Student: The target is the pesticidal crystal protein Cry22Aa Ig-like domain-containing protein from an unclassified Carnobacterium, possibly just one domain of it.

Target sequence: MEKTFQTNELTTPVIEAGNIELRVGESYDLLVGVTAVDSSGKDISRELEVENGIDVHKEGIYSVHYSIRDSSGCKVTKTVRAKVS

Starting nanobody: QVQLVESGGGLVQTGDSLRLSCAASGRIDDDFLMGWFRQAPGKERELVAAIHEKENVEYYADFAKGRFTISRDNAKNMLYLRMSSLKPEDTAVYYCAAQPRRDRFPRKLYFEYWGQGTQVTVSS

Modelled complex:
Amino acid sequence: MEKTFQTNELTTPVIEAGNIELRVGESYDLLVGVTAVDSSGKDISRELEVENGIDVHKEGIYSVHYSIRDSSGCKVTKTVRAKVS
Amino acid sequence: QVQLVESGGGLVQTGDSLRLSCAASGRIDDDFLMGWFRQAPGKERELVAAIHEKENVEYYADFAKGRFTISRDNAKNMLYLRMSSLKPEDTAVYYCAAQPRRDRFPRKLYFEYWGQGTQVTVSS
């Protein structure tokens, strides 16, 4: 958490990620097309982490969690949906 | 106009769990950023967790990671903070806060509406 303020103000990174469509058995990379910028606009996408429980051999809807830490250590998570069909 | 009323605070023991609730009323929807802040005596108010339901974005301070979970029930206009593995250093007044989205993608977030707070005290 950045300590430049003693008020209700919060500075955060921004994760840009969309929902994902996969076909059964498809090879995939969850970081393709996903970006993150810090509060100053600097690209920090290389620091992204992703957590998921996708079984690409089983049709269904899965949650995908992208996360990143800003310089203050605050964790930001963006959750999207992955459809396997 | 948004009003926020916290509840669920109290005195608990180290290691206990507690769920804070925030009842929101007025013109509030899923495009609001909502969150929990806390302030211990002699300390600055600090973020605990925040959630933007429409964008599926959650924020957690480092001390909250793995122990606290924020959630929102839009049908009931309720915001929750589930706290587990509580420690004496979690003792504070906890505030519910809300901000309408004024900028589409703001890098600084300013919480406009605040509750009056609920006291959480964790004894050893």

Numbering each chain sequentially, without an antibody scheme, how does the nanobody sit?

Tutor: All the structures and outcomes here come from computational prediction, and real binding may differ. Two binder segments make backbone hydrogen bonds to the target. In and just after CDR2, N56, E58 and Y60 pair with target T79, T77 and K75. In CDR3, R107, L109 and F111 pair with target T12, L10 and N8. Binder L47 and L109 lean on target L10, while binder E55, D62 and K108 form salt bridges with target K78, R69 and E9. This is our first parent, the best design so far, against which a variant is compared.

Student: What does the replacement N56F do in CDR2?

Tutor: The variant is predicted to bind more weakly. N56 rests against target T79 as well as bonding to its backbone. A bulky ring may fit poorly beside that small polar residue, but the variant has no reliable pose to confirm it.

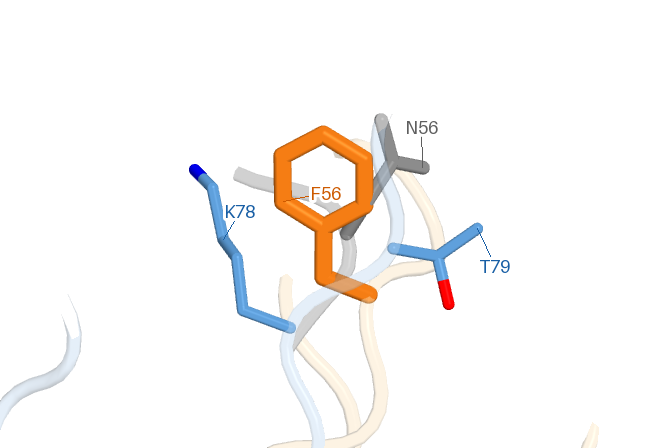
N56F overlaid on the parent's pose near target K78 and T79, with the old side chain gray, the new one orange and target residues blue. Each close-up shows one of several predicted models, with close polar atoms joined by dashes; the text counts only contacts that most of the models share.

Student: And V57T, next door?

Tutor: Weaker binding is predicted. Binder V57 lies against target K78. Threonine keeps the branched shape but swaps a methyl for a hydroxyl, which may suit lysine's hydrocarbon stem less well. Its own contacts are uncertain.

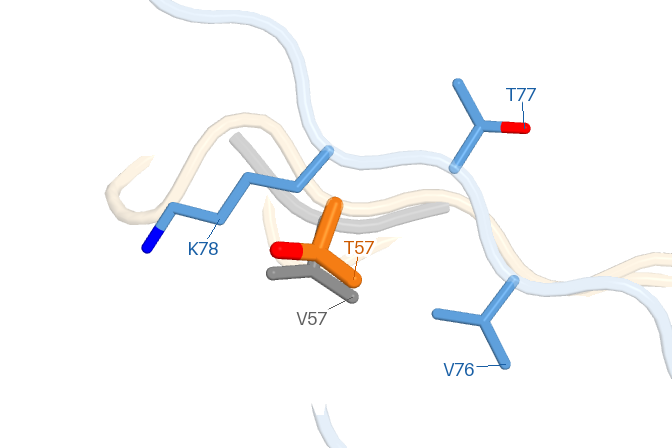
V57T beside target V76, T77 and K78.

Student: What about Y59D, at the end of CDR2?

Tutor: It is predicted to bind much more weakly. The tyrosine covers target T12, C74 and V76, a largely nonpolar patch. The variant cannot be placed with confidence, but a short, charged aspartate would probably cover less and be costly to bury.

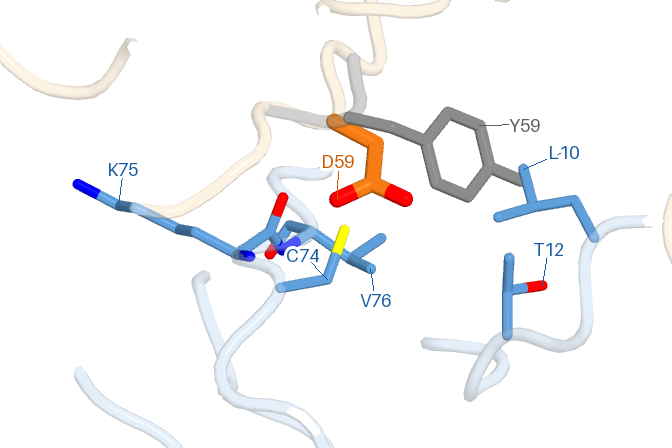
Y59D overlaid on the parent's pose, with target L10, T12, C74, K75 and V76.

Student: How does N56R fare?

Tutor: The prediction is far weaker binding, with no dependable pose. Arginine replaces the compact asparagine on target T79, and its length or its positive charge near target K78 could be the trouble.

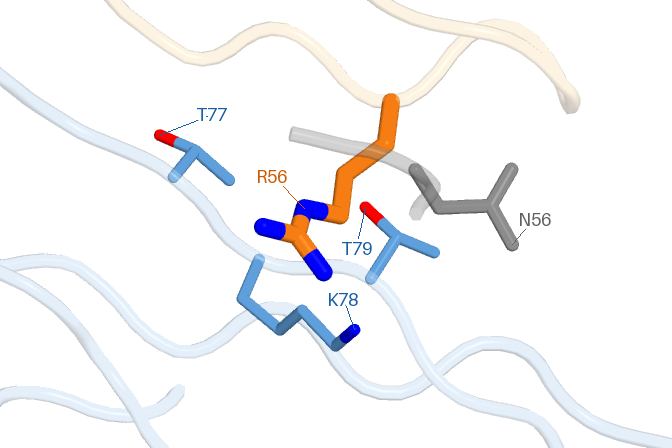
N56R overlaid on the parent's pose, with target T77, K78 and T79.

Student: What happens with Y59H?

Tutor: This variant is also predicted to bind much more weakly, and where it sits is unclear. Histidine keeps a ring but is smaller and more polar than tyrosine, so the patch around target V76 may care more about hydrophobic surface than about aromaticity.

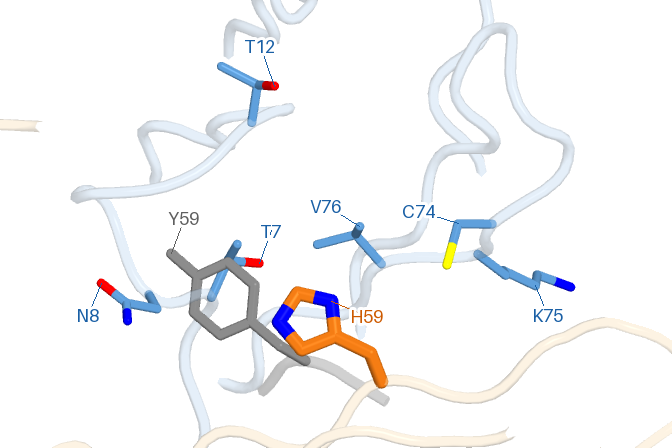
Y59H with target T7, N8, T12, C74, K75 and V76.

Student: And E58L together with L109G?

Tutor: Together they are predicted to bind far more weakly. In the parent, E58 pairs with the backbone of target T77, and L109 both bonds to and leans on target L10. Glycine removes a side chain and may loosen CDR3, but with two replacements and no trustworthy pose, neither can be singled out.

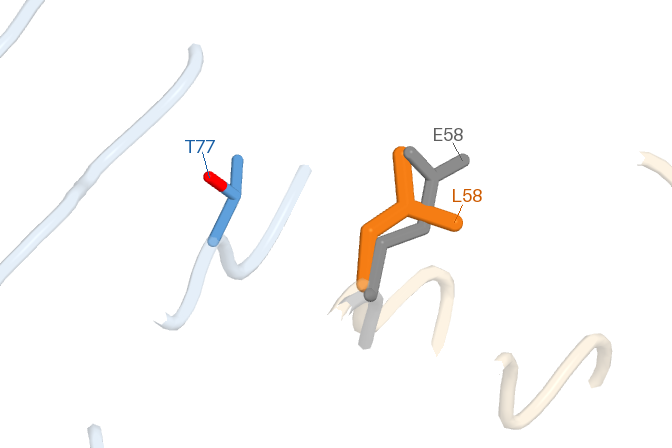
E58L overlaid on the parent's pose beside target T77.

Student: What does Y110T do in CDR3?

Tutor: This variant is predicted to bind more tightly and becomes the parent. The tyrosine lies against target N8, whereas threonine lies against target E9. Threonine favors an extended backbone, so it may steady a stretch whose neighbors on both sides hydrogen-bond to the target.

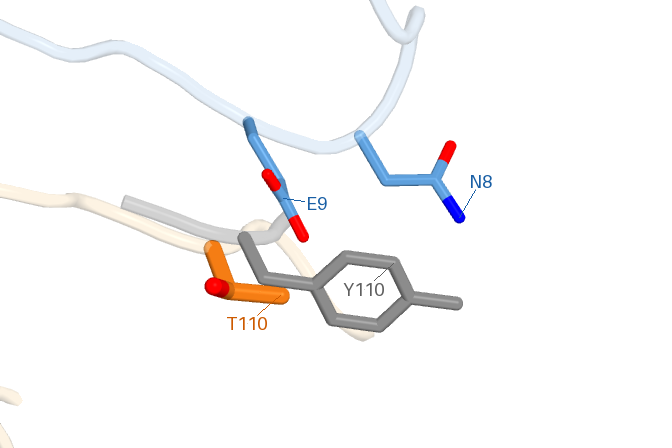
Y110T beside target N8 and E9.

Student: On that parent, what about V57A with Y59L?

Tutor: Much weaker binding is predicted. Binder V57 touches target K78, and Y59 here spans target L10, T12, C74 and V76. Both replacements shrink a side chain and may leave gaps, but the new arrangement is unresolved and their effects cannot be separated.

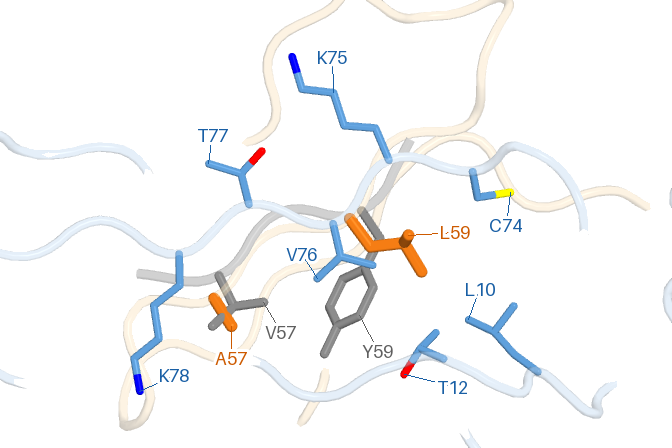
V57A and Y59L with target L10, T12 and C74 through K78.

Student: And N56R, now that T110 is present?

Tutor: Again it is predicted to bind far more weakly. The parent's N56 still sits on target T79, and the variant again has no credible placement. The change in CDR3 does not appear to make arginine any more acceptable here.

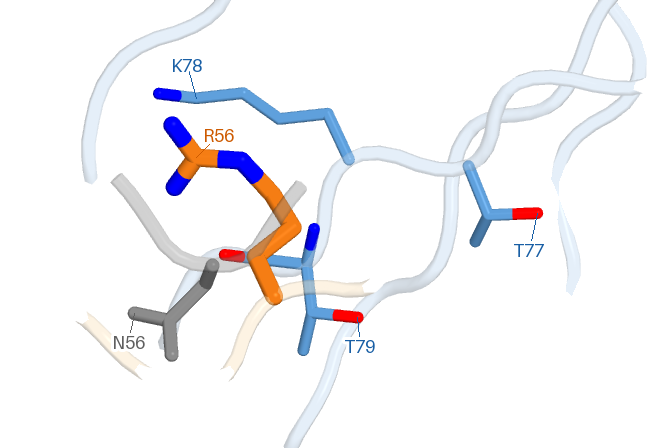
N56R overlaid on the current parent's pose near target T77, K78 and T79.

Student: What comes of P106V and L109W, both in CDR3?

Tutor: The pair is predicted to bind more tightly, and both carry forward. Position 106 only grazes target V14, before and after. W109 keeps the backbone bond to target L10 but loses leucine's packing there. Elsewhere, binder R45 and R107 gain hydrogen bonds to the backbones of target T7 and D38, while binder E55 loses its backbone hydrogen bond to target K78 and binder D62 lets go of target G73. The interface may be resettling, but these mixed changes do not explain the gain or show which replacement supplies it.

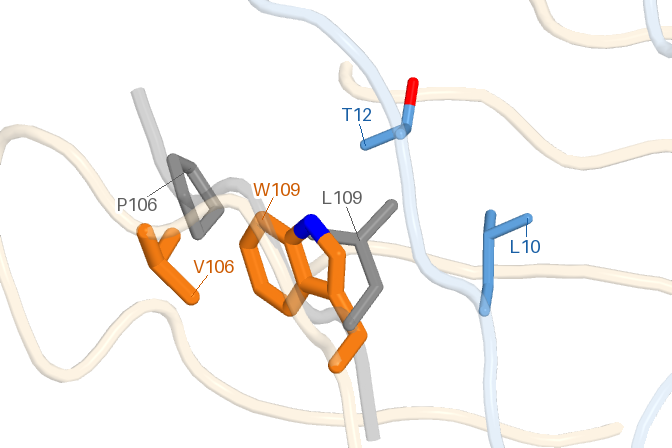
P106V and L109W, with target L10 and T12.

Student: How about Y59I?

Tutor: Tighter binding is predicted, making this the new parent. Isoleucine keeps contact with target T12 and V76 and gives up target L10, which binder F111 now touches. Binder D62 regains its backbone bond and packing with target G73, though binder R45 loses its bond to target T7. A branched hydrophobic side chain seems to suit this patch. Leucine is hydrophobic too, but it appears only alongside V57A on an earlier parent, so that comparison stays open.

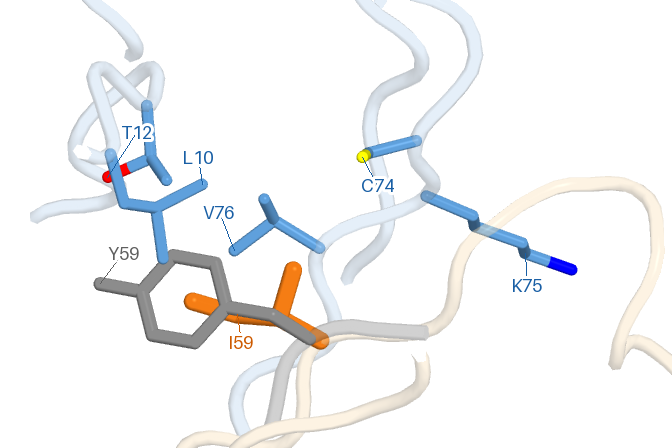
Y59I among target L10, T12, C74, K75 and V76.

Student: What about N56R combined with W109G?

Tutor: That variant is predicted to bind much more weakly. Both positions keep their backbone bonds, to target T79 and L10, but R56 comes close to target R81, suggesting repulsion that would fit the other N56R results. Glycine may also make CDR3 too flexible. Among other shifts, binder R107 loses its packing against target S39. Either replacement could contribute.

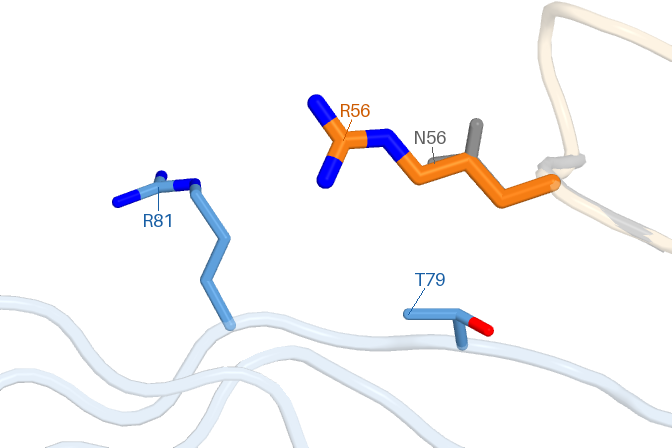
N56R near target T79 and R81.

Student: And I28T in CDR1 with T110A?

Tutor: They are predicted to bind more weakly. Position 28 has no lasting target contact either way. Alanine merely brushes target N8 and E9, where threonine rests firmly on E9, and binder R104 and F105 lose the contacts they make with target E16 in the parent. Reduced packing is a plausible cause, though I28T could act indirectly.

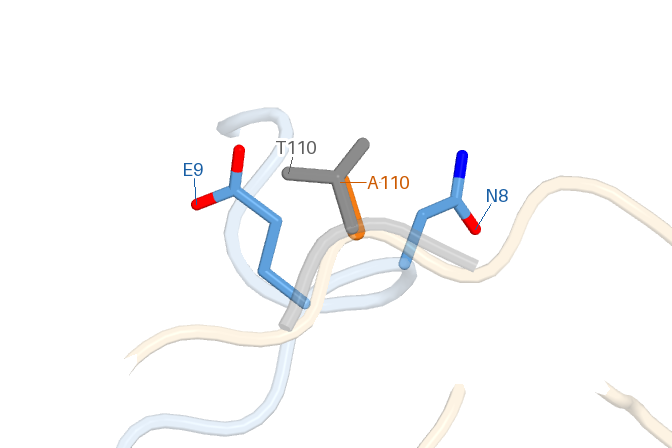
T110A beside target N8 and E9.

Student: What does W109E do alone?

Tutor: Binding is predicted to be far weaker. Glutamate touches target L10 and hydrogen-bonds to target T12, but the backbone bond to L10 is gone. So are those from binder R107 to target T12 and binder F111 to target N8. A charge here appears to disrupt the whole CDR3 pairing, which the new contacts do not repay.

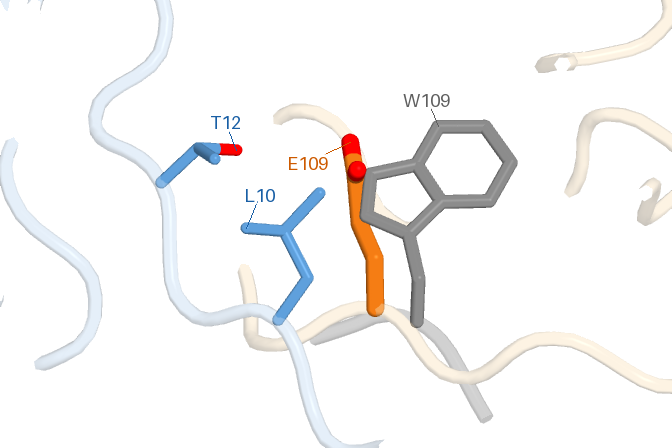
W109E with target L10 and T12.

Student: And the charge reversal E58R in CDR2?

Tutor: It is predicted to bind much more weakly. The nanobody adopts a different pose, with position 58 pairing with the backbone of target E21 instead of T77, close to the like charge of target R23. So a side chain can apparently matter even where the parent's contact runs through the backbone.

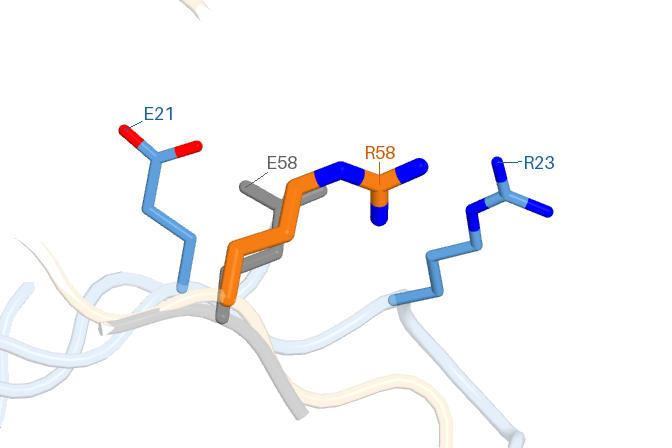
E58R near target E21 and R23, with the parent overlaid on the variant's pose.

Student: What about K108R in CDR3?

Tutor: Predicted binding is about the same, so the parent keeps lysine. K108 lies against target E9, while arginine only skims target L10 and T11. Binder R45 gains a bond to the backbone of target T7 as binder R104 loses its salt bridge with target E16, and the changes may roughly cancel.

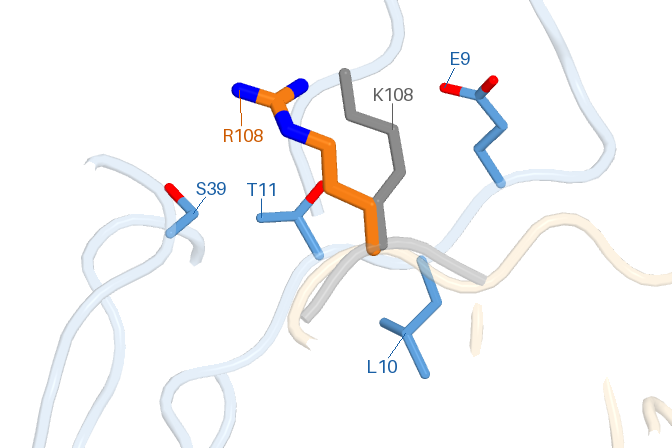
K108R with target E9, L10, T11 and S39.

Student: How do L33K in CDR1 and F105L in CDR3 fare?

Tutor: The variant is predicted to bind more weakly. Lysine loses L33's faint touch on target L10, and leucine loses F105's contact with target E16. Binder R104's salt bridge to E16 goes too. Those losses may outweigh new contacts from binder E55 to target K78 and binder W109 to target L10, but neither replacement is isolated.

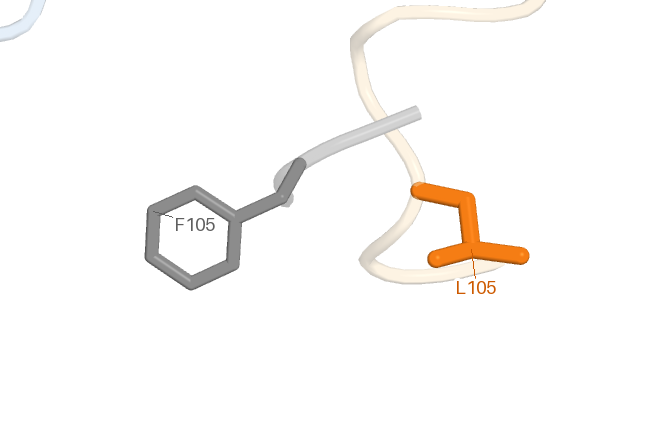
F105L with the parent overlaid on the variant's pose and no target residue near enough to draw.

Student: And V57D with F105I?

Tutor: Far weaker binding is predicted. Aspartate might seem a natural partner for target K78, yet it hardly reaches that residue or T77, and valine's packing is lost. I105 has no steady target contact, and binder R104 again loses target E16. Both sites may contribute.

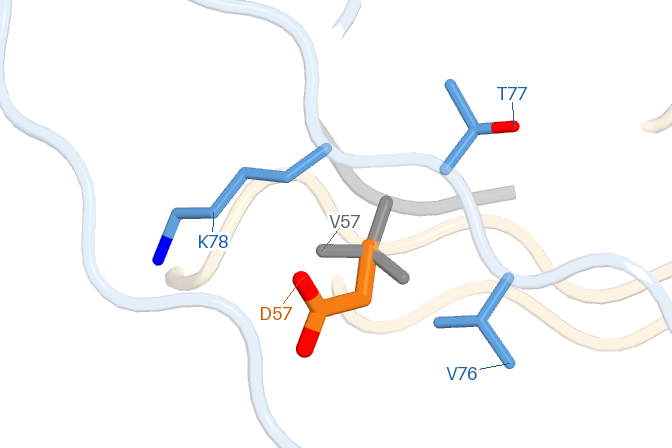
V57D beside target V76, T77 and K78.

Student: Which design is best overall?

Tutor: The one carrying Y59I, P106V, L109W and Y110T. It is predicted to bind much more tightly than the starting nanobody, with a confidently modelled interface.

Final sequence: QVQLVESGGGLVQTGDSLRLSCAASGRIDDDFLMGWFRQAPGKERELVAAIHEKENVEIYADFAKGRFTISRDNAKNMLYLRMSSLKPEDTAVYYCAAQPRRDRFVRKWTFEYWGQGTQVTVSS

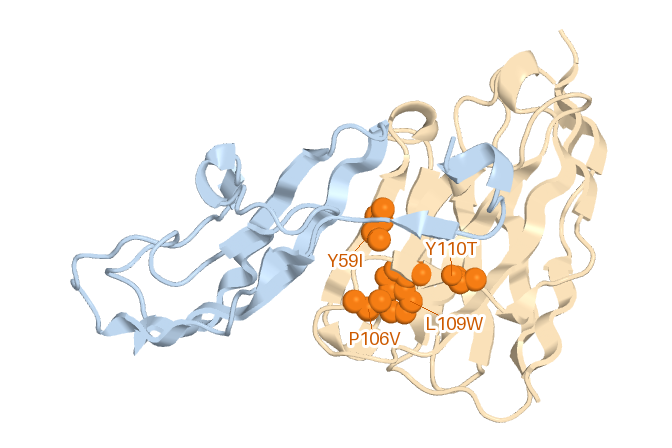
The final complex, with the target pale blue, the binder pale orange and side chains that differ from the start as orange spheres.

Student: So what does this target want from a binder?

Tutor: The predictions favor two runs of backbone pairing: binder 56, 58 and 60 along target T79, T77 and K75, and binder 107, 109 and 111 along target T12, L10 and N8.

In CDR2, they favor compact, neutral asparagine at 56, nonpolar valine at 57, glutamate at 58, and hydrophobic isoleucine at 59 against target T12 and V76. In CDR3, they favor threonine at 110 and a large hydrophobic residue at 109, though tryptophan's advantage appears only alongside V106. Position 108 accepts lysine or arginine. Salt bridges from binder E55, D62 and R104 to target K78, R69 and E16 complete the interface, and F105 seems worth keeping beside target E16.

They disfavor arginine or phenylalanine at 56, polar residues at 57, arginine at 58, aspartate or histidine at 59, and glutamate at 109. Glycine at 109 and alanine at 110 also look best avoided, though that evidence comes only from paired replacements.